# Designing a minibinder for an Immunity protein 30 domain-containing protein

Target, an Immunity protein 30 domain-containing protein from Pseudomonadota: MDATYDHCLADLRREIETGGARPAVIDIAVNDLLEERRERLPSDLLSLLTDSAEYDEDMFSLIHTAETYDDIAYVRALLTVFPQLVSSSPRWASIVLMRVLNNPLTQAEMVVQLRTASAASKDATREMCDRINSVSPEFLSKTVPVTLTASE

Starting design, a 70-residue minibinder: DDDDDDLLRLLGFAFSYGNGYSYRRYRDYFNDDDNTFVDYYERDGYVYALMRDKDGHYFQRKVPLSEVLQ

A model of the two together, with the target as the first chain:
Amino acid sequence: MDATYDHCLADLRREIETGGARPAVIDIAVNDLLEERRERLPSDLLSLLTDSAEYDEDMFSLIHTAETYDDIAYVRALLTVFPQLVSSSPRWASIVLMRVLNNPLTQAEMVVQLRTASAASKDATREMCDRINSVSPEFLSKTVPVTLTASE
Amino acid sequence: DDDDDDLLRLLGFAFSYGNGYSYRRYRDYFNDDDNTFVDYYERDGYVYALMRDKDGHYFQRKVPLSEVLQ
Repeated sequence: MDATYDHCLADLRREIETGGARPAVIDIAVNDLLEERRERLPSDLLSLLTDSAEYDEDMFSLIHTAETYDDIAYVRALLTVFPQLVSSSPRWASIVLMRVLNNPLTQAEMVVQLRTASAASKDATREMCDRINSVSPEFLSKTVPVTLTASE
Repeated sequence: DDDDDDLLRLLGFAFSYGNGYSYRRYRDYFNDDDNTFVDYYERDGYVYALMRDKDGHYFQRKVPLSEVLQ
């Protein structure tokens, strides 16, 4: 059971990292991982996001699979990986954050968890909110609650 | 920077309520030889699919939710 999960995850990571990132292969691997319903899956999938990916749809497949978990688990995983994700893949970090900001219940959960999050997680969150705001001032209404909480 | 900013901007105007199960069903419904399903949102009984053509340009398709989830 654990060996099967770790093997599937390693195969998925290899496929993404080799630059082939074949959508059909990724789809099969993601489905196999999801059926095991491990609590670690959202953070494992979010950790695989890379700005080097050739196909945006592969990254969205990872994100949507992680998002099948409840908001408490998903937000916990996101905040845990976020400092590393922002450092290595700021484009996908900003997209993942925007998706949270677009969902009122998920955004509310993020505000709750940010209050006790690490300084690194708070710093990463503020950095990505700045990136989102730079795209359009219209997004300030989405980012302000999260930015203020990350600054407390 | 060009495509990155465009995608983030398009997503910023959507409400995302997606999940992995609906995502794959919508991808299977919307994908074709010429256009790739990338993402979606749901509003007022419709699915708005974010598509990318062979030239890398994003566009939307609007389809009744009942038609997709049969």

All structures and binding outcomes here are computed predictions, and none was measured in the lab.

## The first two helices and the loop between them

What does S16N do in the binder's loop?

Prediction: binding is unchanged. The binder's Ser16 only grazes the target's Arg99, and asparagine grazes the target's Asn102 instead. Neither small polar side chain finds a firm partner, and the starting design remains the best design so far.

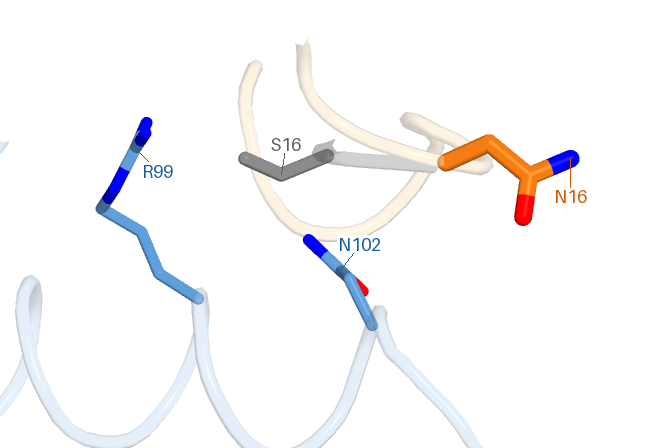
S16N beside the target's Arg99 and Asn102, with the old side chain gray, the new one orange and target residues blue. These views use one predicted model apiece and draw its polar contacts as dashes; the discussion ignores those that don't recur across predictions.

How does R24S fare in the binder's second helix?

Prediction: affinity stays about the same. The binder's Arg24 hydrogen-bonds to the target's Asn31 and Thr65, whereas the much shorter serine just brushes the target's Asp27. Those bonds seem dispensable, perhaps because water serves such polar groups about as well.

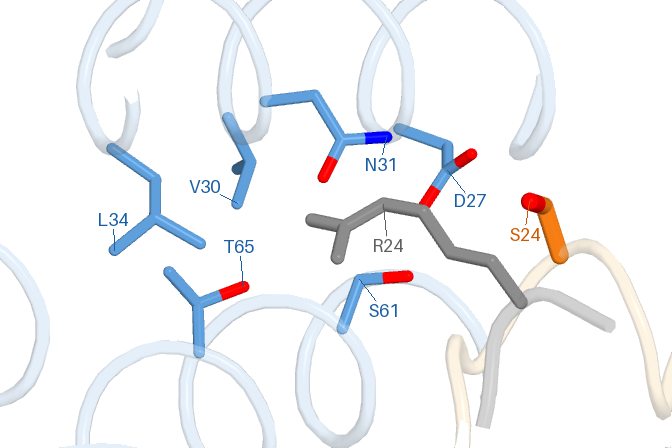
R24S with the target's Asp27, Asn31 and Thr65.

What happens with R9Q/F13V, both in the first helix?

Prediction: computed binding holds level. Neither Arg9 nor Phe13 of the binder has a steady partner on the target. Glutamine finds none either, and valine scarcely reaches the target's Asn102, so there is little to lose or gain.

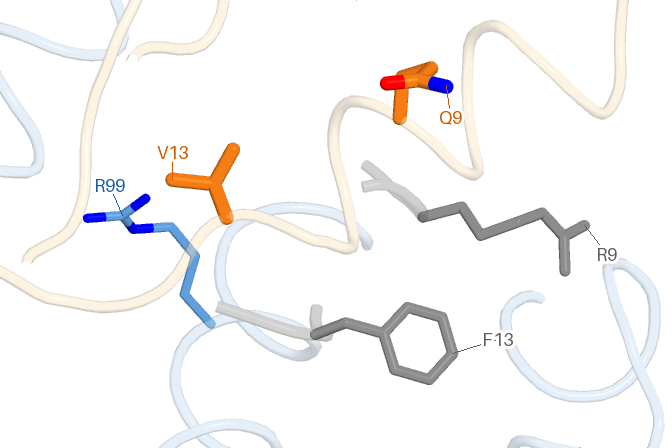
R9Q/F13V near the target's Arg99, with the old binder laid onto the new pose.

## The first strand and the helices

Does D39H, in the binder's first strand, make a difference?

Prediction: binding is reduced, and the complex has no reliable pose. The binder's Asp39 forms a salt bridge with the target's Arg99, hydrogen-bonds to its His64 and packs against that histidine and Phe60. Histidine is bulkier and lacks the negative charge, so it probably cannot serve this arrangement.

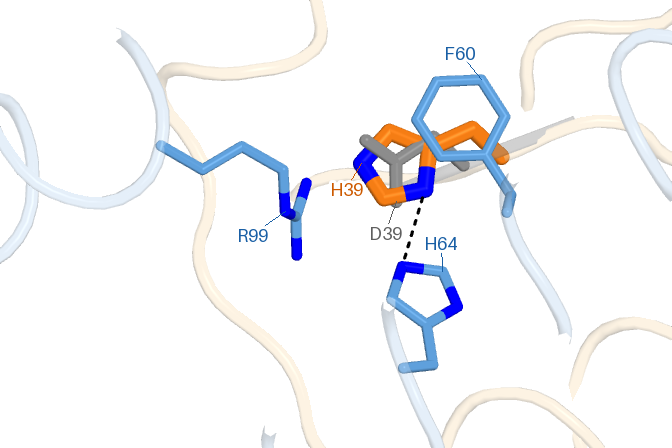
D39H with the target's Phe60, His64 and Arg99.

What comes of G20H/Y40N, in the second helix and first strand?

Prediction: affinity is essentially unaltered. The binder's Gly20 makes a backbone hydrogen bond with the target's His64, while the new histidine bonds to and packs against the target's Glu67. At binder position 40, asparagine keeps little of the tyrosine's packing on His64. A gain may offset a loss, or both may be minor.

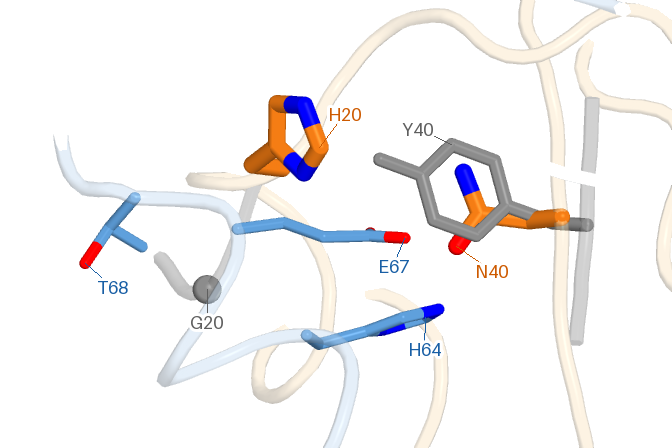
G20H/Y40N with the target's His64, Glu67 and Thr68, the old binder laid onto the new pose.

How does the first helix respond to G12Y?

Prediction: the variant comes out even. The binder's Gly12 hardly meets the target's Phe139. Tyrosine packs on the target's Phe139 and Lys142 and makes a backbone hydrogen bond to its Asn102. There is evidently room for a large side chain, though added contact alone brings no predicted benefit.

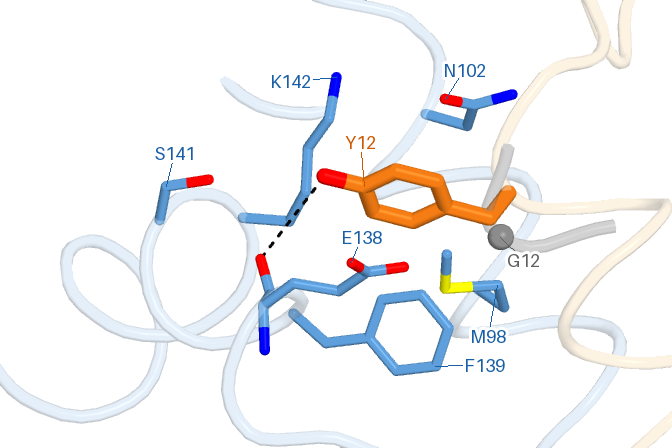
G12Y with the target's Asn102, Phe139 and Lys142.

What about R9Q/D39L, in the first helix and first strand?

Prediction: affinity decreases, and the binder's placement becomes uncertain. Leucine is close to aspartate in size, but its side chain can neither pair with the target's Arg99 nor hydrogen-bond to its His64. Since R9Q was tolerated in an earlier variant, D39L is the likelier cause.

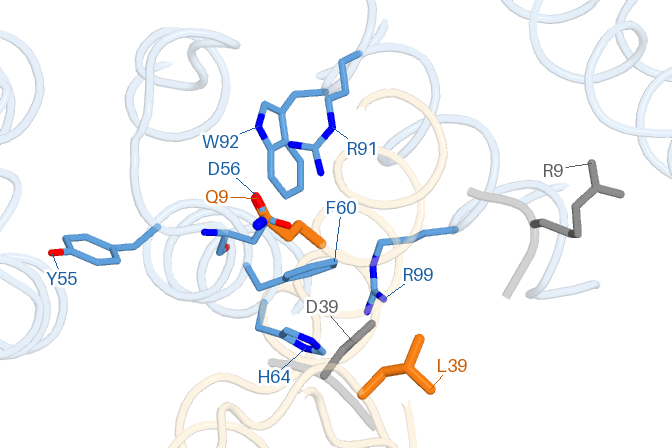
R9Q/D39L laid onto the earlier design's pose, with the target's Phe60, His64 and Arg99.

Where does Y21F/R52H, in the second helix and second strand, leave the design?

Prediction: binding is about as before. The binder loses Tyr21's packing on the target's Leu34 and Arg52's salt bridge with the target's Asp56, and neither replacement finds a steady partner. Meanwhile the binder's Ala14 and Phe15 gain contact with the target's Arg99. The lost contacts appear expendable, or else are compensated.

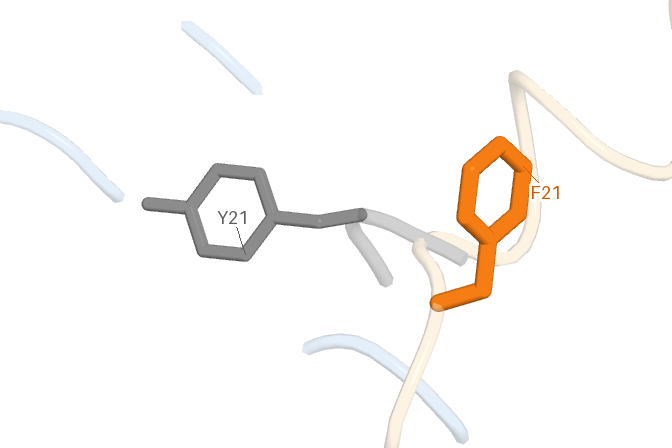
Y21F, with the old binder laid onto the new pose and no target residue close enough to be drawn.

What is the effect of F13Y/N19D, in the first helix and the loop?

Prediction: computed binding hardly moves. Unlike phenylalanine, the binder's Tyr13 hydrogen-bonds to the target's Glu138 and packs on both it and Phe139. Aspartate at binder position 19 gives up the asparagine's packing on the target's Thr68. The two effects may cancel, but they are not tested separately.

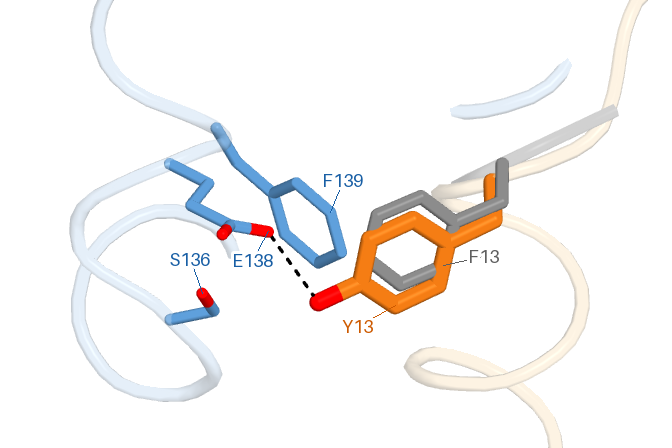
F13Y with the target's Ser136, Glu138 and Phe139.

How does R27P play out in the second helix?

Prediction: the variant comes out behind, with no dependable pose. The binder's Arg27 forms a salt bridge with the target's Asp27. Proline removes the charge and also tends to disrupt helices, since its backbone cannot donate a hydrogen bond. Either could account for the result.

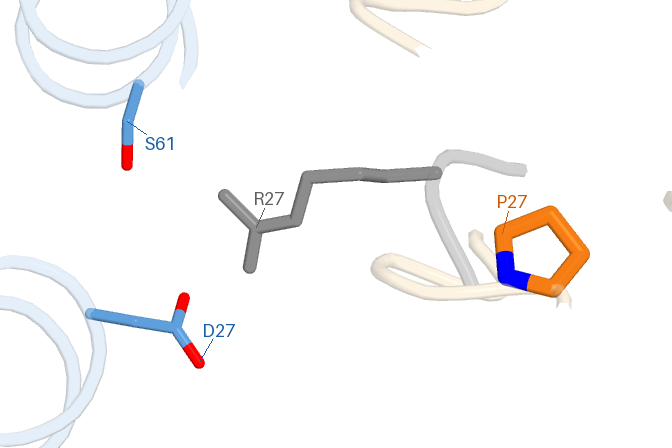
R27P laid onto the earlier design's pose, with the target's Asp27 and Ser61.

What follows from L7Q/D39A, in the first helix and first strand?

Prediction: binding goes down, and the pose is again in doubt. The binder's Leu7 packs on the target's hydrophobic Ile95, a less natural partner for polar glutamine. Alanine removes the carboxylate that engages the target's His64 and Arg99. The result fits the other variants at position 39, though L7Q may share the blame.

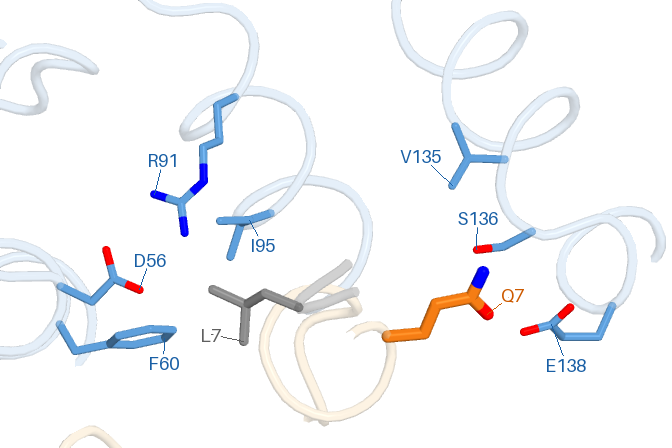
L7Q with the target's Phe60, Arg91, Ile95 and Val135.

## The loop and its surroundings

How does S16N/Y23Q, in the loop and second helix, compare?

Prediction: affinity is unchanged. The binder's Asn16 again only skims the target's Asn102. Glutamine trades Tyr23's packing on the target's Phe60, Ser61 and His64 for a hydrogen bond to His64. The binder's Leu50 picks up contact with Phe60, which may help cover for the missing ring.

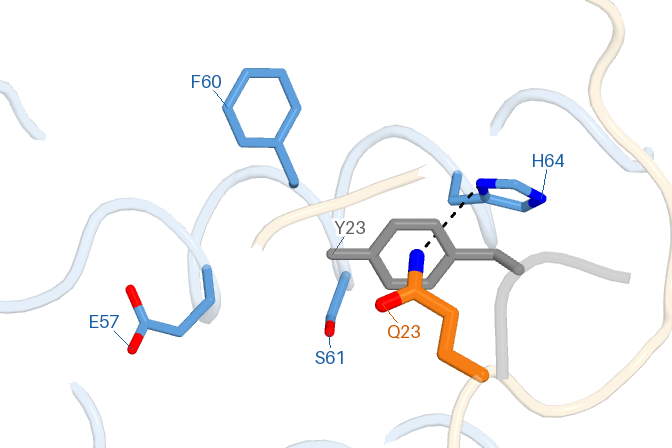
Y23Q with the target's Glu57, Phe60, Ser61 and His64.

What does S16M do in the loop?

Prediction: binding is greatly improved. Where serine only grazed the target's Arg99, methionine packs among its Glu67, Tyr74, Arg99, Asn103 and Thr106. A long, flexible, nonpolar side chain seems to fill a pocket that serine and asparagine leave empty.

The binder's Ala14 also settles on the target's Met98 and Arg99, and the binder's Phe15 makes a backbone hydrogen bond to Arg99. Those contacts appeared with Y21F/R52H without benefit, which points to the methionine's own packing. This becomes the best design so far, and S16M is carried forward.

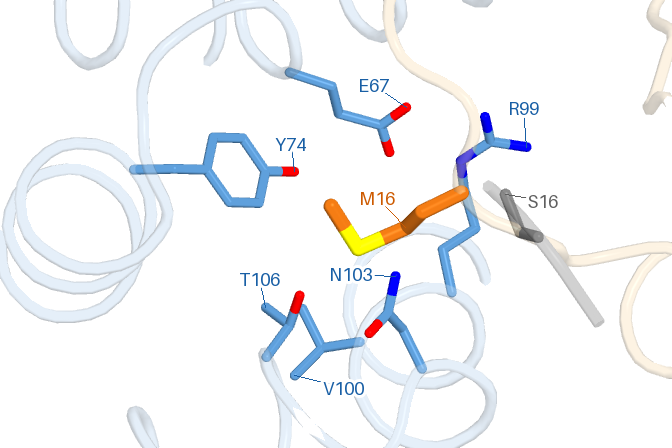
S16M with the target's Glu67, Tyr74, Arg99, Val100, Asn103 and Thr106.

What happens when N19S is made in the same loop?

Prediction: affinity decreases sharply. The binder's Asn19 now only brushes the target's His64 and Thr68, and serine has no steady partner, a difference too small to explain the drop. The binder's Phe15 also loses its bond to the target's Arg99, so Asn19 may help shape the loop. Aspartate, similar in shape to asparagine, was tolerated here, though alongside F13Y and before Met16 was present.

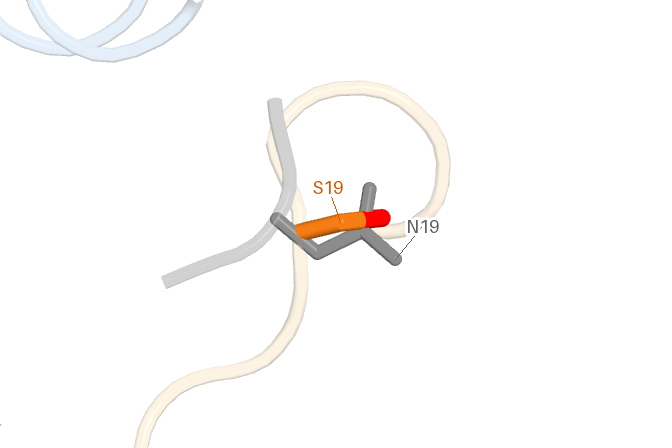
N19S, with the old binder laid onto the new pose and no target residue close enough to be drawn.

And Y17P, also in the loop?

Prediction: the variant comes out far behind. The binder's Tyr17 lies only lightly against the target's His64, Glu67 and Arg99, and proline just reaches the target's Asn103. However, the binder's Ala14 loses its packing on the target's Met98 and Arg99 and its backbone bond to Asn102. Proline's rigid backbone probably distorts the loop that presents Met16.

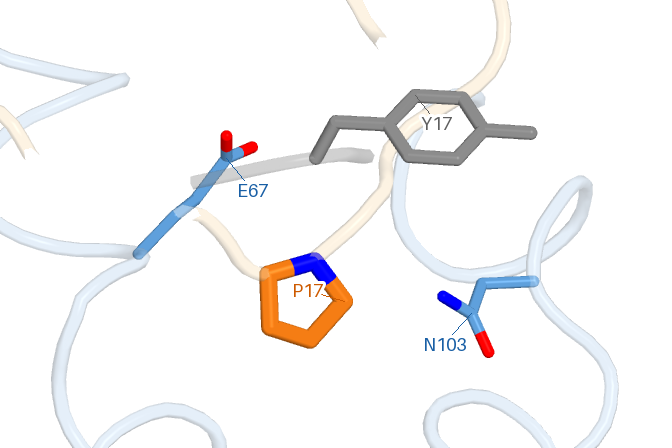
Y17P with the target's Glu67 and Asn103.

## The first strand and the helices beside the loop

How does D39E fare in the first strand?

Prediction: binding is reduced. Like aspartate, glutamate packs on the target's Phe60, hydrogen-bonds to its His64 and pairs with its Arg99, so the contacts do not explain the loss. The extra methylene may make the fit less comfortable. With the earlier variants, this suggests that both charge and length matter here.

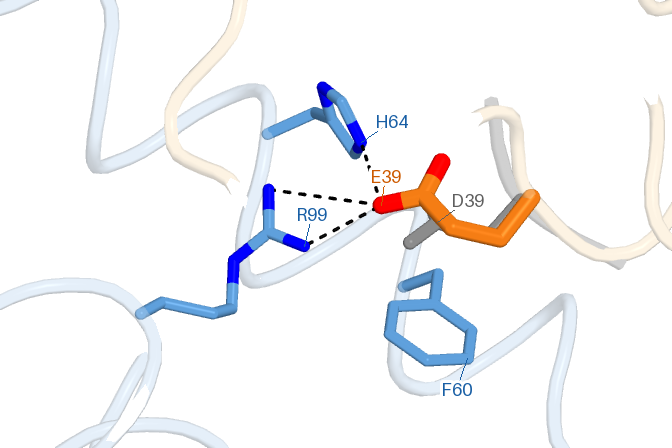
D39E with the target's Phe60, His64 and Arg99.

What does Y23L do in the second helix?

Prediction: computed binding stays level. Leucine keeps the tyrosine's packing on the target's Ser61 and His64, but gives up contact with its Phe60 and a hydrogen bond to the backbone of its Glu57. As glutamine was also tolerated, binder position 23 does not seem to need an aromatic ring.

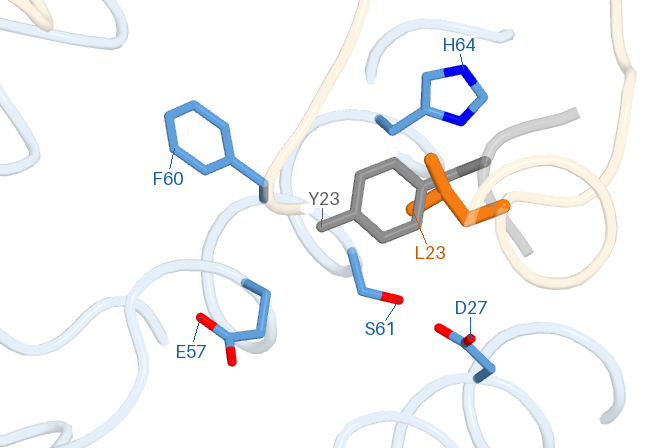
Y23L with the target's Glu57, Phe60, Ser61 and His64.

What comes of G12R/G20Y, with one change in each of the first two helices?

Prediction: affinity increases. Both binder glycines had only glancing contact with the target. Arg12 now forms a salt bridge with the target's Glu138 and packs on it and Phe139. Tyr20 hydrogen-bonds to the target's Asp27 and packs against its Asp27, Val30 and Thr65.

Each new side chain combines packing with a polar partner, and either may also steady its helix relative to glycine. Neither is tested alone, so the credit belongs to the pair. Both join S16M in the best design so far.

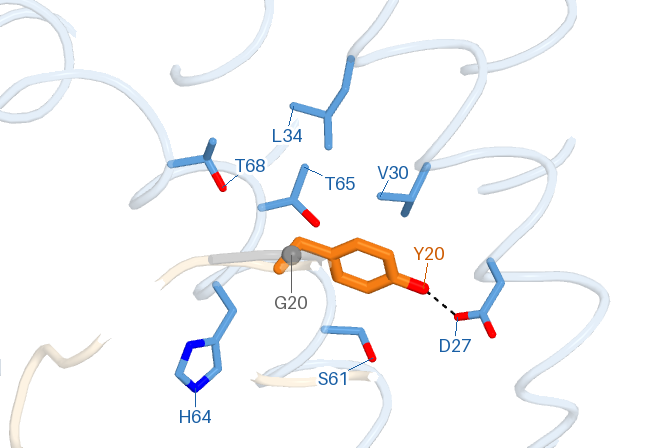
G20Y with the target's Asp27, Val30 and Thr65.

How does V38Y/Y40L work out in the first strand?

Prediction: binding goes down steeply. The binder's Val38 packs on the target's Phe60, and tyrosine extends that contact to Asp56 and Glu57. Leucine at binder position 40 loses the packing on the target's His64, while the binder's Tyr23 loses contact with the target's Glu57, Phe60 and Ser61. The new ring may crowd Tyr23 aside. Y40N was tolerated in an earlier pair, which casts suspicion on V38Y without isolating it.

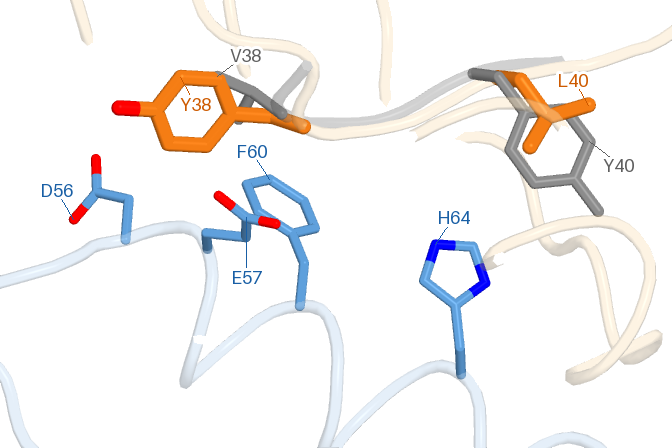
V38Y/Y40L with the target's Asp56, Glu57, Phe60 and His64.

## What this target wants from a binder

The best design overall carries G12R/S16M/G20Y. Its modelled interface is confident, and its predicted binding is greatly improved over the start.

Final design: DDDDDDLLRLLRFAFMYGNYYSYRRYRDYFNDDDNTFVDYYERDGYVYALMRDKDGHYFQRKVPLSEVLQ

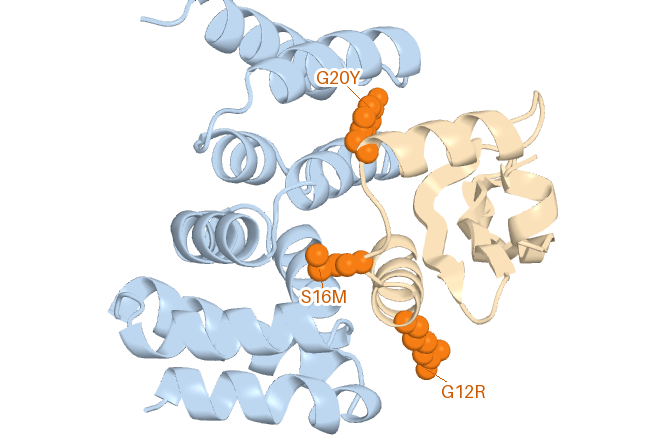
The whole final complex, with the target pale blue, the binder pale orange and the side chains that differ from the start as orange spheres.

The predictions most clearly favor methionine at binder position 16, where a long nonpolar side chain reaches between the target's Tyr74, Arg99 and neighboring residues. They also favor aspartate at position 39, facing the target's His64 and Arg99. Every variant replacing it falls behind, even the one with glutamate.

The binder's Arg12 and Tyr20 are favored as a pair, engaging the target's Glu138 and Asp27 respectively. Bulk alone seems insufficient, since variants with tyrosine at 12 or histidine at 20 brought no predicted gain in the starting design. The binder's Leu7, Leu8, Leu10 and Leu11 together cover a hydrophobic surface that includes the target's Ile95, Met98, Val135 and Phe139, although none is tested alone.

The predictions favor keeping the binder's Tyr17 and Asn19, probably for the loop's shape, and its Arg27 opposite the target's Asp27. They disfavor proline at 17 or 27, serine at 19, and V38Y/Y40L beside the target's Phe60 and His64. Binder positions 9, 13, 21, 23, 24 and 52 appear more forgiving of the changes tried.